# Designing a Minibinder for a DUF4265 Protein

Our target is a DUF4265 domain-containing protein from Bacteroidota, and the sequence we use may be just one domain of it. The site is made mostly of strands and loops, with exposed hydrophobic side chains lying next to a cluster of acidic ones. Every structure and outcome here comes from a model's prediction, and none from an experiment.

Here is the target: MTNNWEEIKWIFEPDGTLRDIYVENVDIEDWKILIDHLNANHIVKYGPSDDNQIINKIDKNYLIQLLTDVTGKLELKTVAIIIDDIIINTHFFTINEIEFDIEPEEISSVEDYEKVLSFMNEISQVLNKQLILTGENQIQFPLVRIEFSKNLIEALTKKDAEKLWK

And here is our starting binder, 76 residues long: MKVSKANLKYVVKEVNKEINFLVLEREDYGDFLRRLIISVDTGEEYFLDVAREGDKIIAKVISEEGNVEEYEFPVR

Folding the sequences together gives this model.
Amino acid sequence: MTNNWEEIKWIFEPDGTLRDIYVENVDIEDWKILIDHLNANHIVKYGPSDDNQIINKIDKNYLIQLLTDVTGKLELKTVAIIIDDIIINTHFFTINEIEFDIEPEEISSVEDYEKVLSFMNEISQVLNKQLILTGENQIQFPLVRIEFSKNLIEALTKKDAEKLWK
Amino acid sequence: MKVSKANLKYVVKEVNKEINFLVLEREDYGDFLRRLIISVDTGEEYFLDVAREGDKIIAKVISEEGNVEEYEFPVR
């Protein structure tokens, strides 16, 4: 349980943009581990668009081909990870970075926040790497940090954010 | 024609490599998807409009003066 929902809920206030979750310094083996983990442990939808997704049938071989494709012409796919009413997407854009996104409108309670933290902590454990949550496309400005091996869970409070952006 | 979420995110990320920006707002106009962006380097605001044209995706960066810088991507 996070003790400071009121202090950190600003991170998820709807503003028309997404929130991103990153794992940096990954390679193709990390991606393979992630894909296998998602297939085995989560309710997932996979496909080229929201309208053409199938439940619990991620095409791992295609995604590896997509991640290694140098032509830039292969059809993009999305995996949507379903955690109750929260949808966490990943899109397989590049080998060296795993990126998820979420809609902040779906995170309206401490219970919702705890589900996102639990997911991030789980992936940190599986990959043995730090995860960060940021504003959309803002990898340089982490708002939440999680690293399972270090027992690290940090979230930037509204008060501390205001000090940084004075 | 519709731009998928994955194609849109990809295009926005690629344009961000050329223009170091933050996204301020998102709007869907049916015919195109608009982002209001702000340059980290200059503080200038732009519209980033993304639309599908056949087998291509066209991204337009539009200044307050109405100057347009255009980027082209294959539909993936």

Let's get our bearings. The binder's first helix sets A6 and Y10 against target L76, while its K9 and K13 lie over target F93 and reach the acidic cluster of D20, E97, E99 and D101. The binder's first strand meets the target around T17 and Q138, and R35, on its second strand, pairs with target E136. Finally, the binder's last residue, R76, hydrogen bonds to the backbone of a target loop at G72, L74 and L76. Keep those two apart: R76 is the binder's, and L76 is the target's.

A script picks the substitutions, always in the binder, and we compare each variant with the running best.

## The C-terminus

We begin at the end of the chain. Under R76H, the predicted affinity moves downward. Histidine keeps the hydrogen bond to target G72 and still touches L76, but the bonds to the backbone of L74 and L76 are gone. The shorter, stiffer side chain probably cannot span the loop as arginine does.

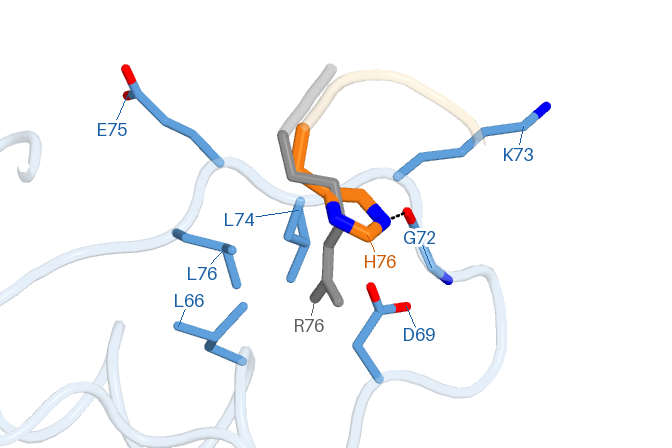
R76H beside target G72, L74 and L76, with the old side chain in gray, the new one in orange and target residues in blue. The close-ups each come from a single predicted structure, whose polar contacts are dashed; the text goes by what most predictions agree on, which may be fewer bonds.

Next, R76K on this target: a probable impairment. Lysine keeps the positive charge, yet it loses the hydrogen bonds to the loop and merely rests against target L76. So charge alone seems insufficient, and arginine's broad, hydrogen-donating guanidinium group may be what suits this backbone. We stay with the starting design.

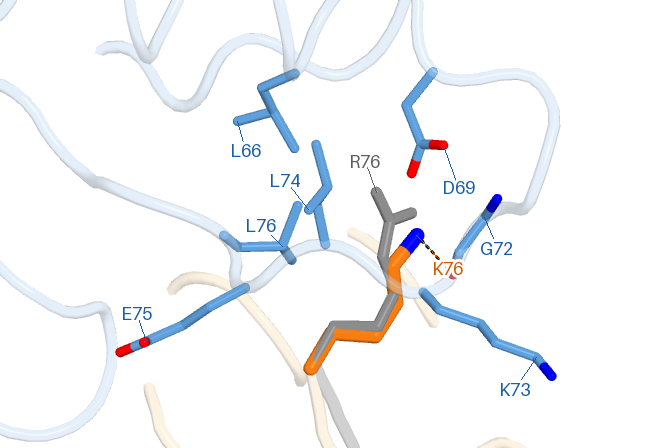
R76K and the target loop containing G72, L74 and L76.

## The first helix

Computationally, the binder carrying L8A binds more favorably than the running best. Neither leucine nor alanine has a lasting contact with the target here, and the gains all appear elsewhere. Binder K5 forms a salt bridge with target D101, binder F21 makes a backbone hydrogen bond with target N137, and binder L22 settles against target F141. Perhaps the smaller side chain lets the helix and strand sit a little differently. We carry L8A forward.

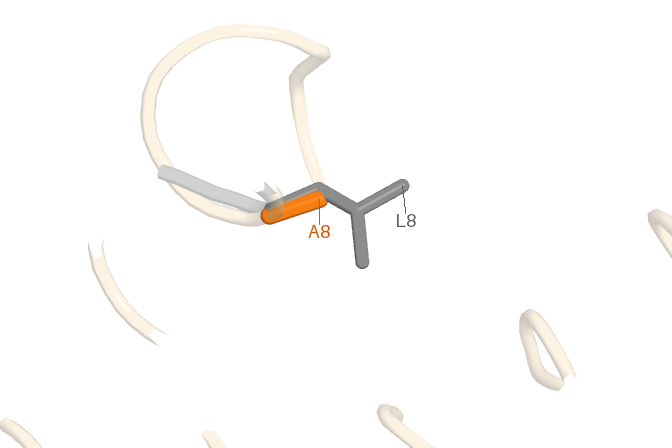
L8A, with no target residue near enough to be drawn.

If A6Y is made, the binder is expected to bind much worse. Alanine touches target L76, and tyrosine extends that contact to T78 and H91. Binder K13 also gains a hydrogen bond to target N137, while K5 loses its bridge to D101. Notice that a wider contact need not be a better fit: the large ring plausibly forces the helix to shift.

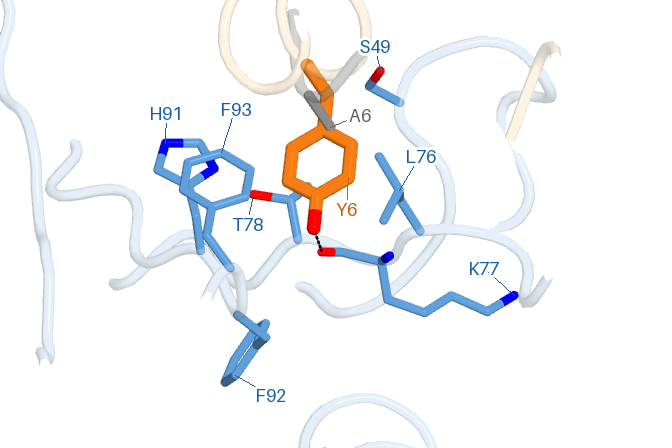
A6Y among target L76, T78 and H91.

The variant combining A6V and K13M is predicted to perform on par with the running best. Valine reaches beyond target L76 to H91 and F93. Methionine stays against F93 but cannot make lysine's salt bridges to target E97 and E99, and the binder's K5 bridge drops out too. Both substitutions may be harmless, or a gain may cancel a loss. We keep neither.

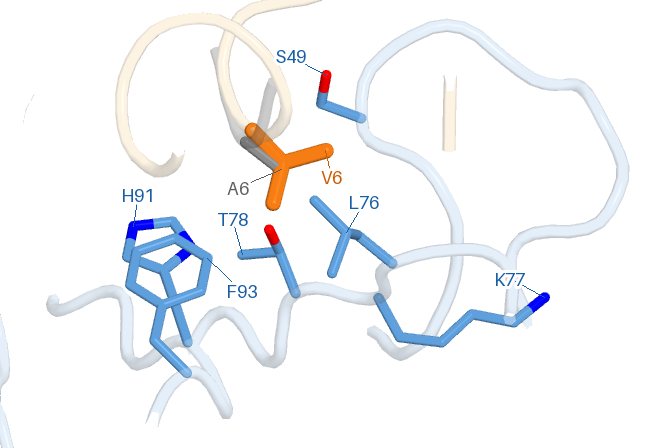
A6V next to target L76, H91 and F93.

## The first strand

If you make R26K, predicted binding stays about where it is. Arginine hydrogen bonds to the backbone of target G16, lies against L18 and pairs with E103. Lysine instead lies along G16 and T17 and pairs with E136. With acidic partners in different directions, this position seems able to use either basic side chain. The running best keeps its arginine.

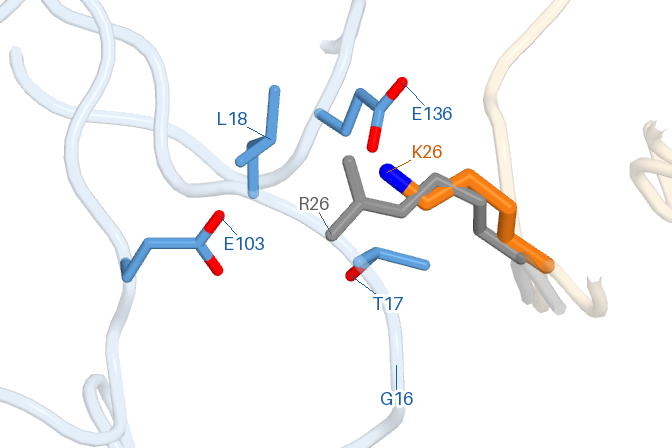
R26K near target G16, T17, L18, E103 and E136.

Under F21I, the modelled affinity moves sharply downward. The model cannot place this variant on the target with confidence, so we have no new contacts to read. F21 meets target N137 through a backbone hydrogen bond, which isoleucine could in principle make too. The ring may help hold the binder's own shape, but the contacts do not explain the result.

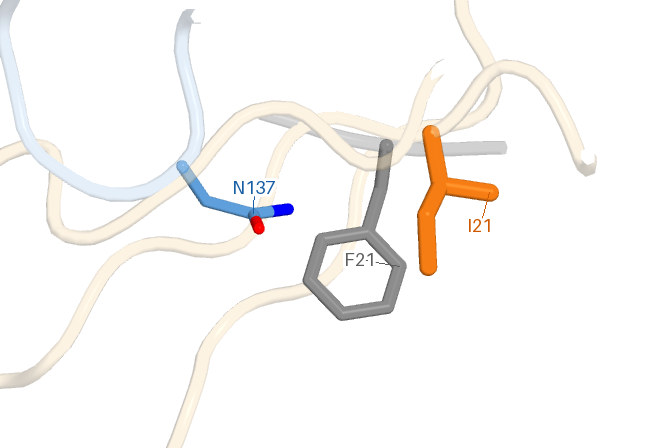
F21I near target N137, with the variant overlaid on the earlier design's pose.

## Between the C-terminus and the helix

Now R76I: probably a large impairment. Isoleucine still touches target L76, but the hydrogen bonds to the loop vanish, and its hydrocarbon side chain has none to offer. The helix changes too, with binder A6 leaving target L76 and binder K5 switching from target D101 to E103. That suggests the C-terminus helps position more than itself.

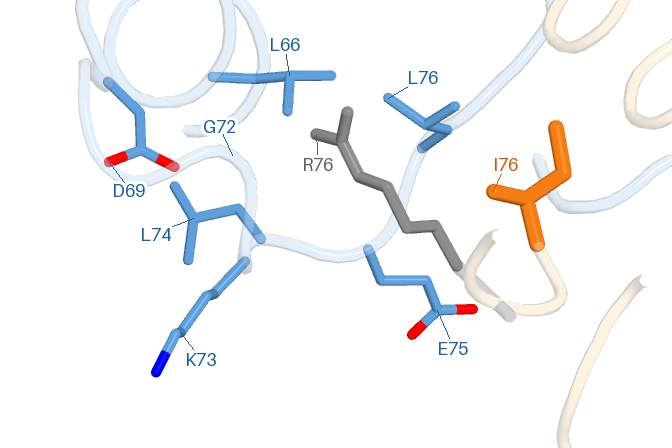
R76I alongside target G72, L74 and L76.

Computationally, the binder carrying K9R and V40A binds comparably to the running best. Arginine reproduces what lysine does, lying over target L18 and F93 and pairing with D20, E99 and D101. V40, in a binder loop, only grazes target Q140, and alanine loses that touch. The binder's K5 bridge is lost as well. Little changes overall, and we leave both substitutions behind.

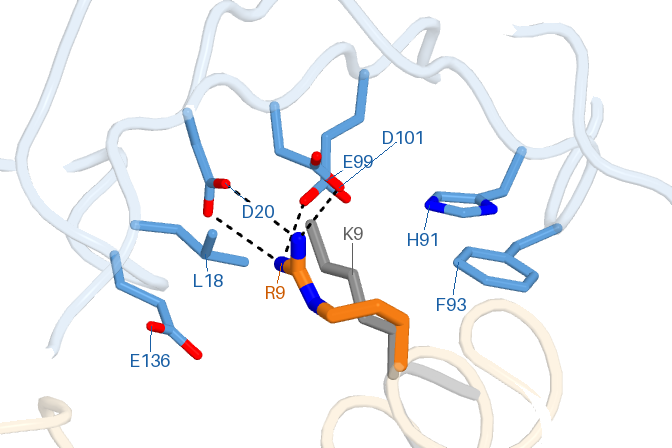
K9R with target L18, D20, F93, E99 and D101.

If R76Q is made, we expect the binder to bind worse. This is instructive, because glutamine preserves the hydrogen bonds to target G72, L74 and L76. What goes is the close packing against G72, along with the contact between binder A6 and target L76. Hydrogen bonding alone apparently cannot replace arginine, whose length and charge may matter too.

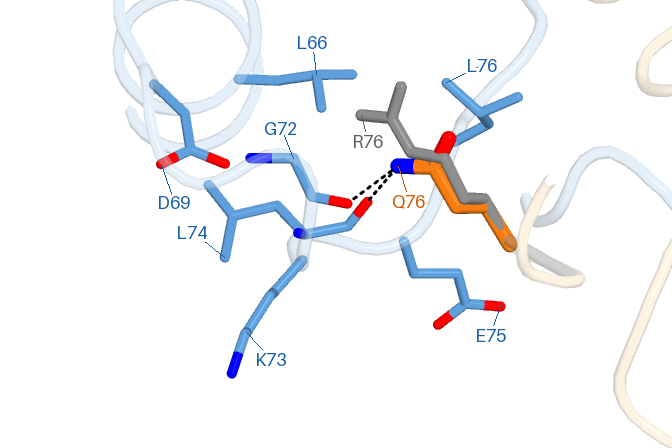
R76Q facing target G72, L74 and L76.

Against the target, the R76E variant is predicted to perform far worse than the running best. Glutamate gives up all of arginine's contacts and only leans on target K73, while binder K5 again loses D101. A carboxylate cannot donate hydrogen bonds to backbone carbonyls, and nearby target D69 and E75 may repel it.

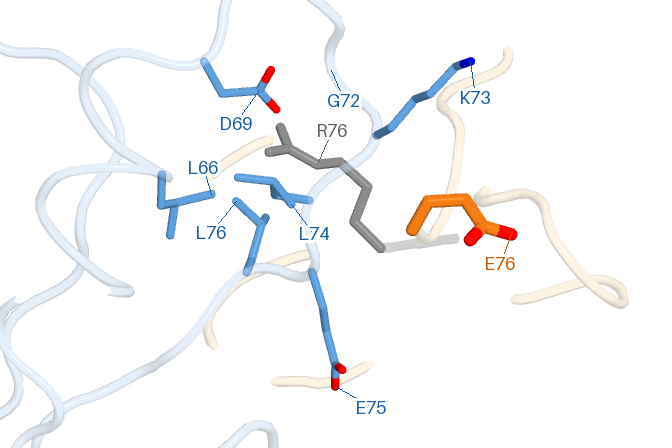
R76E with target D69, G72, K73, E75 and L76.

## The helix and the acidic cluster

If you make K9A, binding to the target is predicted to stay put. That may surprise you, since the salt bridges to target D20, E99 and D101 all disappear, as does the contact with L18. Alanine sits against H91 and F93. Elsewhere, binder R76 gains a bridge to target D69, and binder K5 loses its own. Exposed salt bridges often barely repay the cost of shedding water, which may be the case here. K9 stays in the running best.

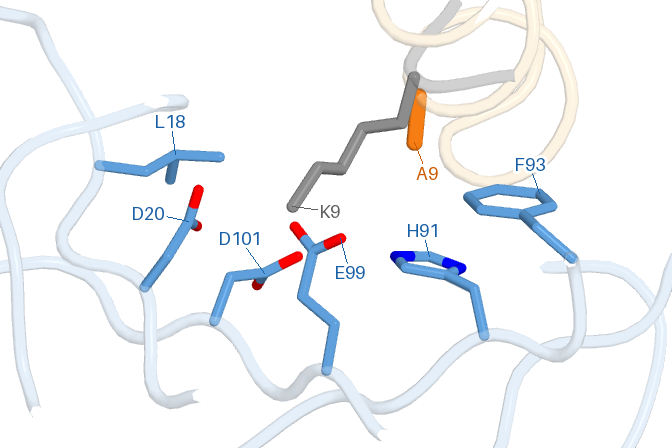
K9A beside target H91, F93, D20, E99 and D101.

Under K5Q, the predicted affinity hardly moves. Lysine touches target L18 and H91, makes a backbone hydrogen bond with S49 and pairs with D101. Glutamine only brushes L18, S49, N89 and D101. So lysine's contacts seem to be worth little on balance, and the running best is unchanged.

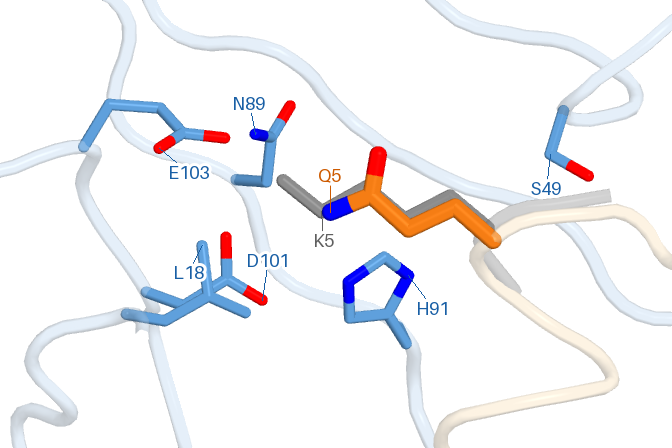
K5Q near target L18, S49, N89, H91 and D101.

At the same position, K5L: a probable improvement. Leucine keeps only the contact with target H91, dropping those with L18, S49 and D101. The contacts alone do not explain the gain, though leucine favors helices and may cover the histidine ring well. We carry K5L forward with L8A.

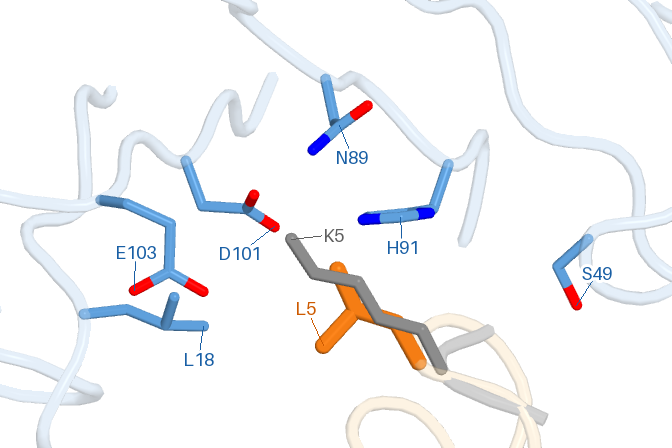
K5L with target H91, L18, S49 and D101.

## The helix with the strands and C-terminus

Computationally, the binder carrying L5R and R35Y binds more favorably than the running best. R5 keeps the contact with target H91, adds L18 and forms salt bridges with D101 and E103. Y35 gives up arginine's bridge to target E136 and makes only glancing contact with it.

Binder N7 also gains a hydrogen bond to target S49, while the first strand loosens: binder F21 and V23 lose their backbone bonds to target N137 and E136, and binder L22 stops packing against target Q138. Arginine's reach into the acidic cluster is an appealing explanation, but with both substitutions made together we cannot assign the credit. Both go forward.

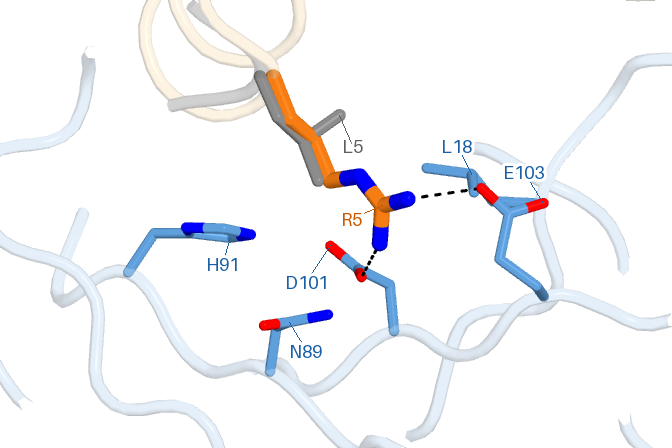
L5R among target L18, H91, D101 and E103.

If A6Y and R76I are made together, the binder is expected to bind much worse. Tyrosine keeps alanine's contacts with target S49 and H91 but trades L76 for T78. Isoleucine loses the loop hydrogen bonds and scarcely reaches target L76. Binder S4 lets go of target S49, and binder R5 leaves target H91. New contacts from binder K9, L22 and R26, with target H91, Q138 and G16 respectively, evidently do not compensate. Each substitution has already caused a large predicted loss alone, so both probably contribute.

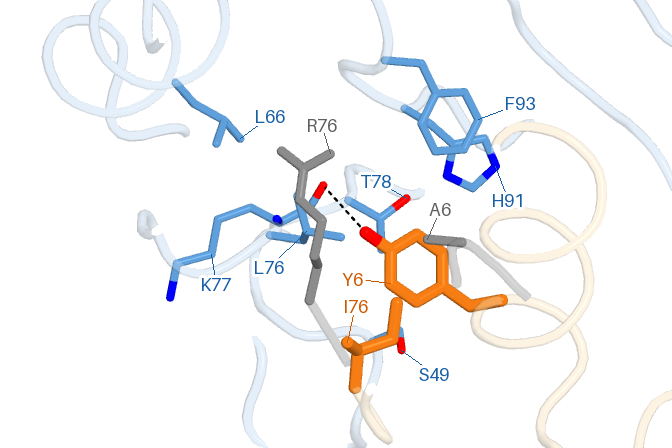
A6Y and R76I with target S49, L76, T78 and H91.

## What the target wants

Our best design overall carries K5R, L8A and R35Y. It is predicted to bind far better than the starting binder, and its interface is modelled with confidence.

Here is its sequence: MKVSRANAKYVVKEVNKEINFLVLEREDYGDFLRYLIISVDTGEEYFLDVAREGDKIIAKVISEEGNVEEYEFPVR

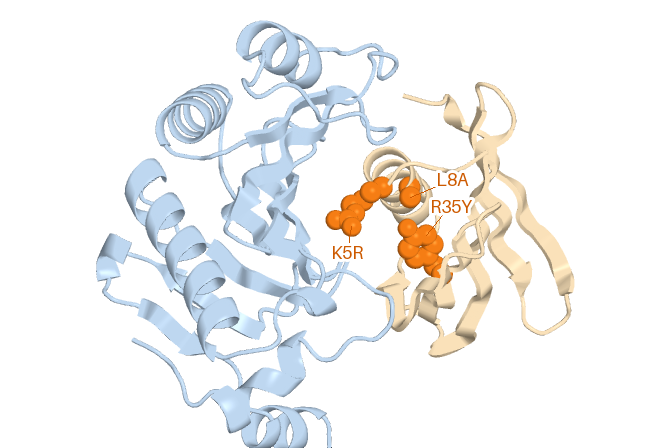
The whole final complex, with the target in pale blue, the binder in pale orange and side chains that differ from the start as orange spheres.

So what do the predictions favor? Most clearly, they favor arginine at binder position 76, lying along the target's G72 to L76 loop and hydrogen bonding to its backbone. Histidine, lysine and glutamine fall short, and isoleucine and glutamate fall much further.

On the binder's helix, they favor a small residue at position 6, against target S49, L76 and H91, and alanine over leucine at position 8. Position 5 does well with a side chain that covers target H91: leucine, or arginine, which also reaches D101 and E103 but is tested only alongside R35Y. Binder Y10 lies over target L76 and F93, and binder S4 and N7 hydrogen bond to target S49, though no variant tests these residues.

The binder's other charged positions look more forgiving. Position 9 accepts alanine, position 26 accepts lysine, and position 13 tolerates methionine, at least together with A6V. Simply tallying salt bridges would therefore mislead you. The predictions favor keeping phenylalanine at binder position 21, avoiding a bulky ring at position 6, and leaving the C-terminal arginine in place.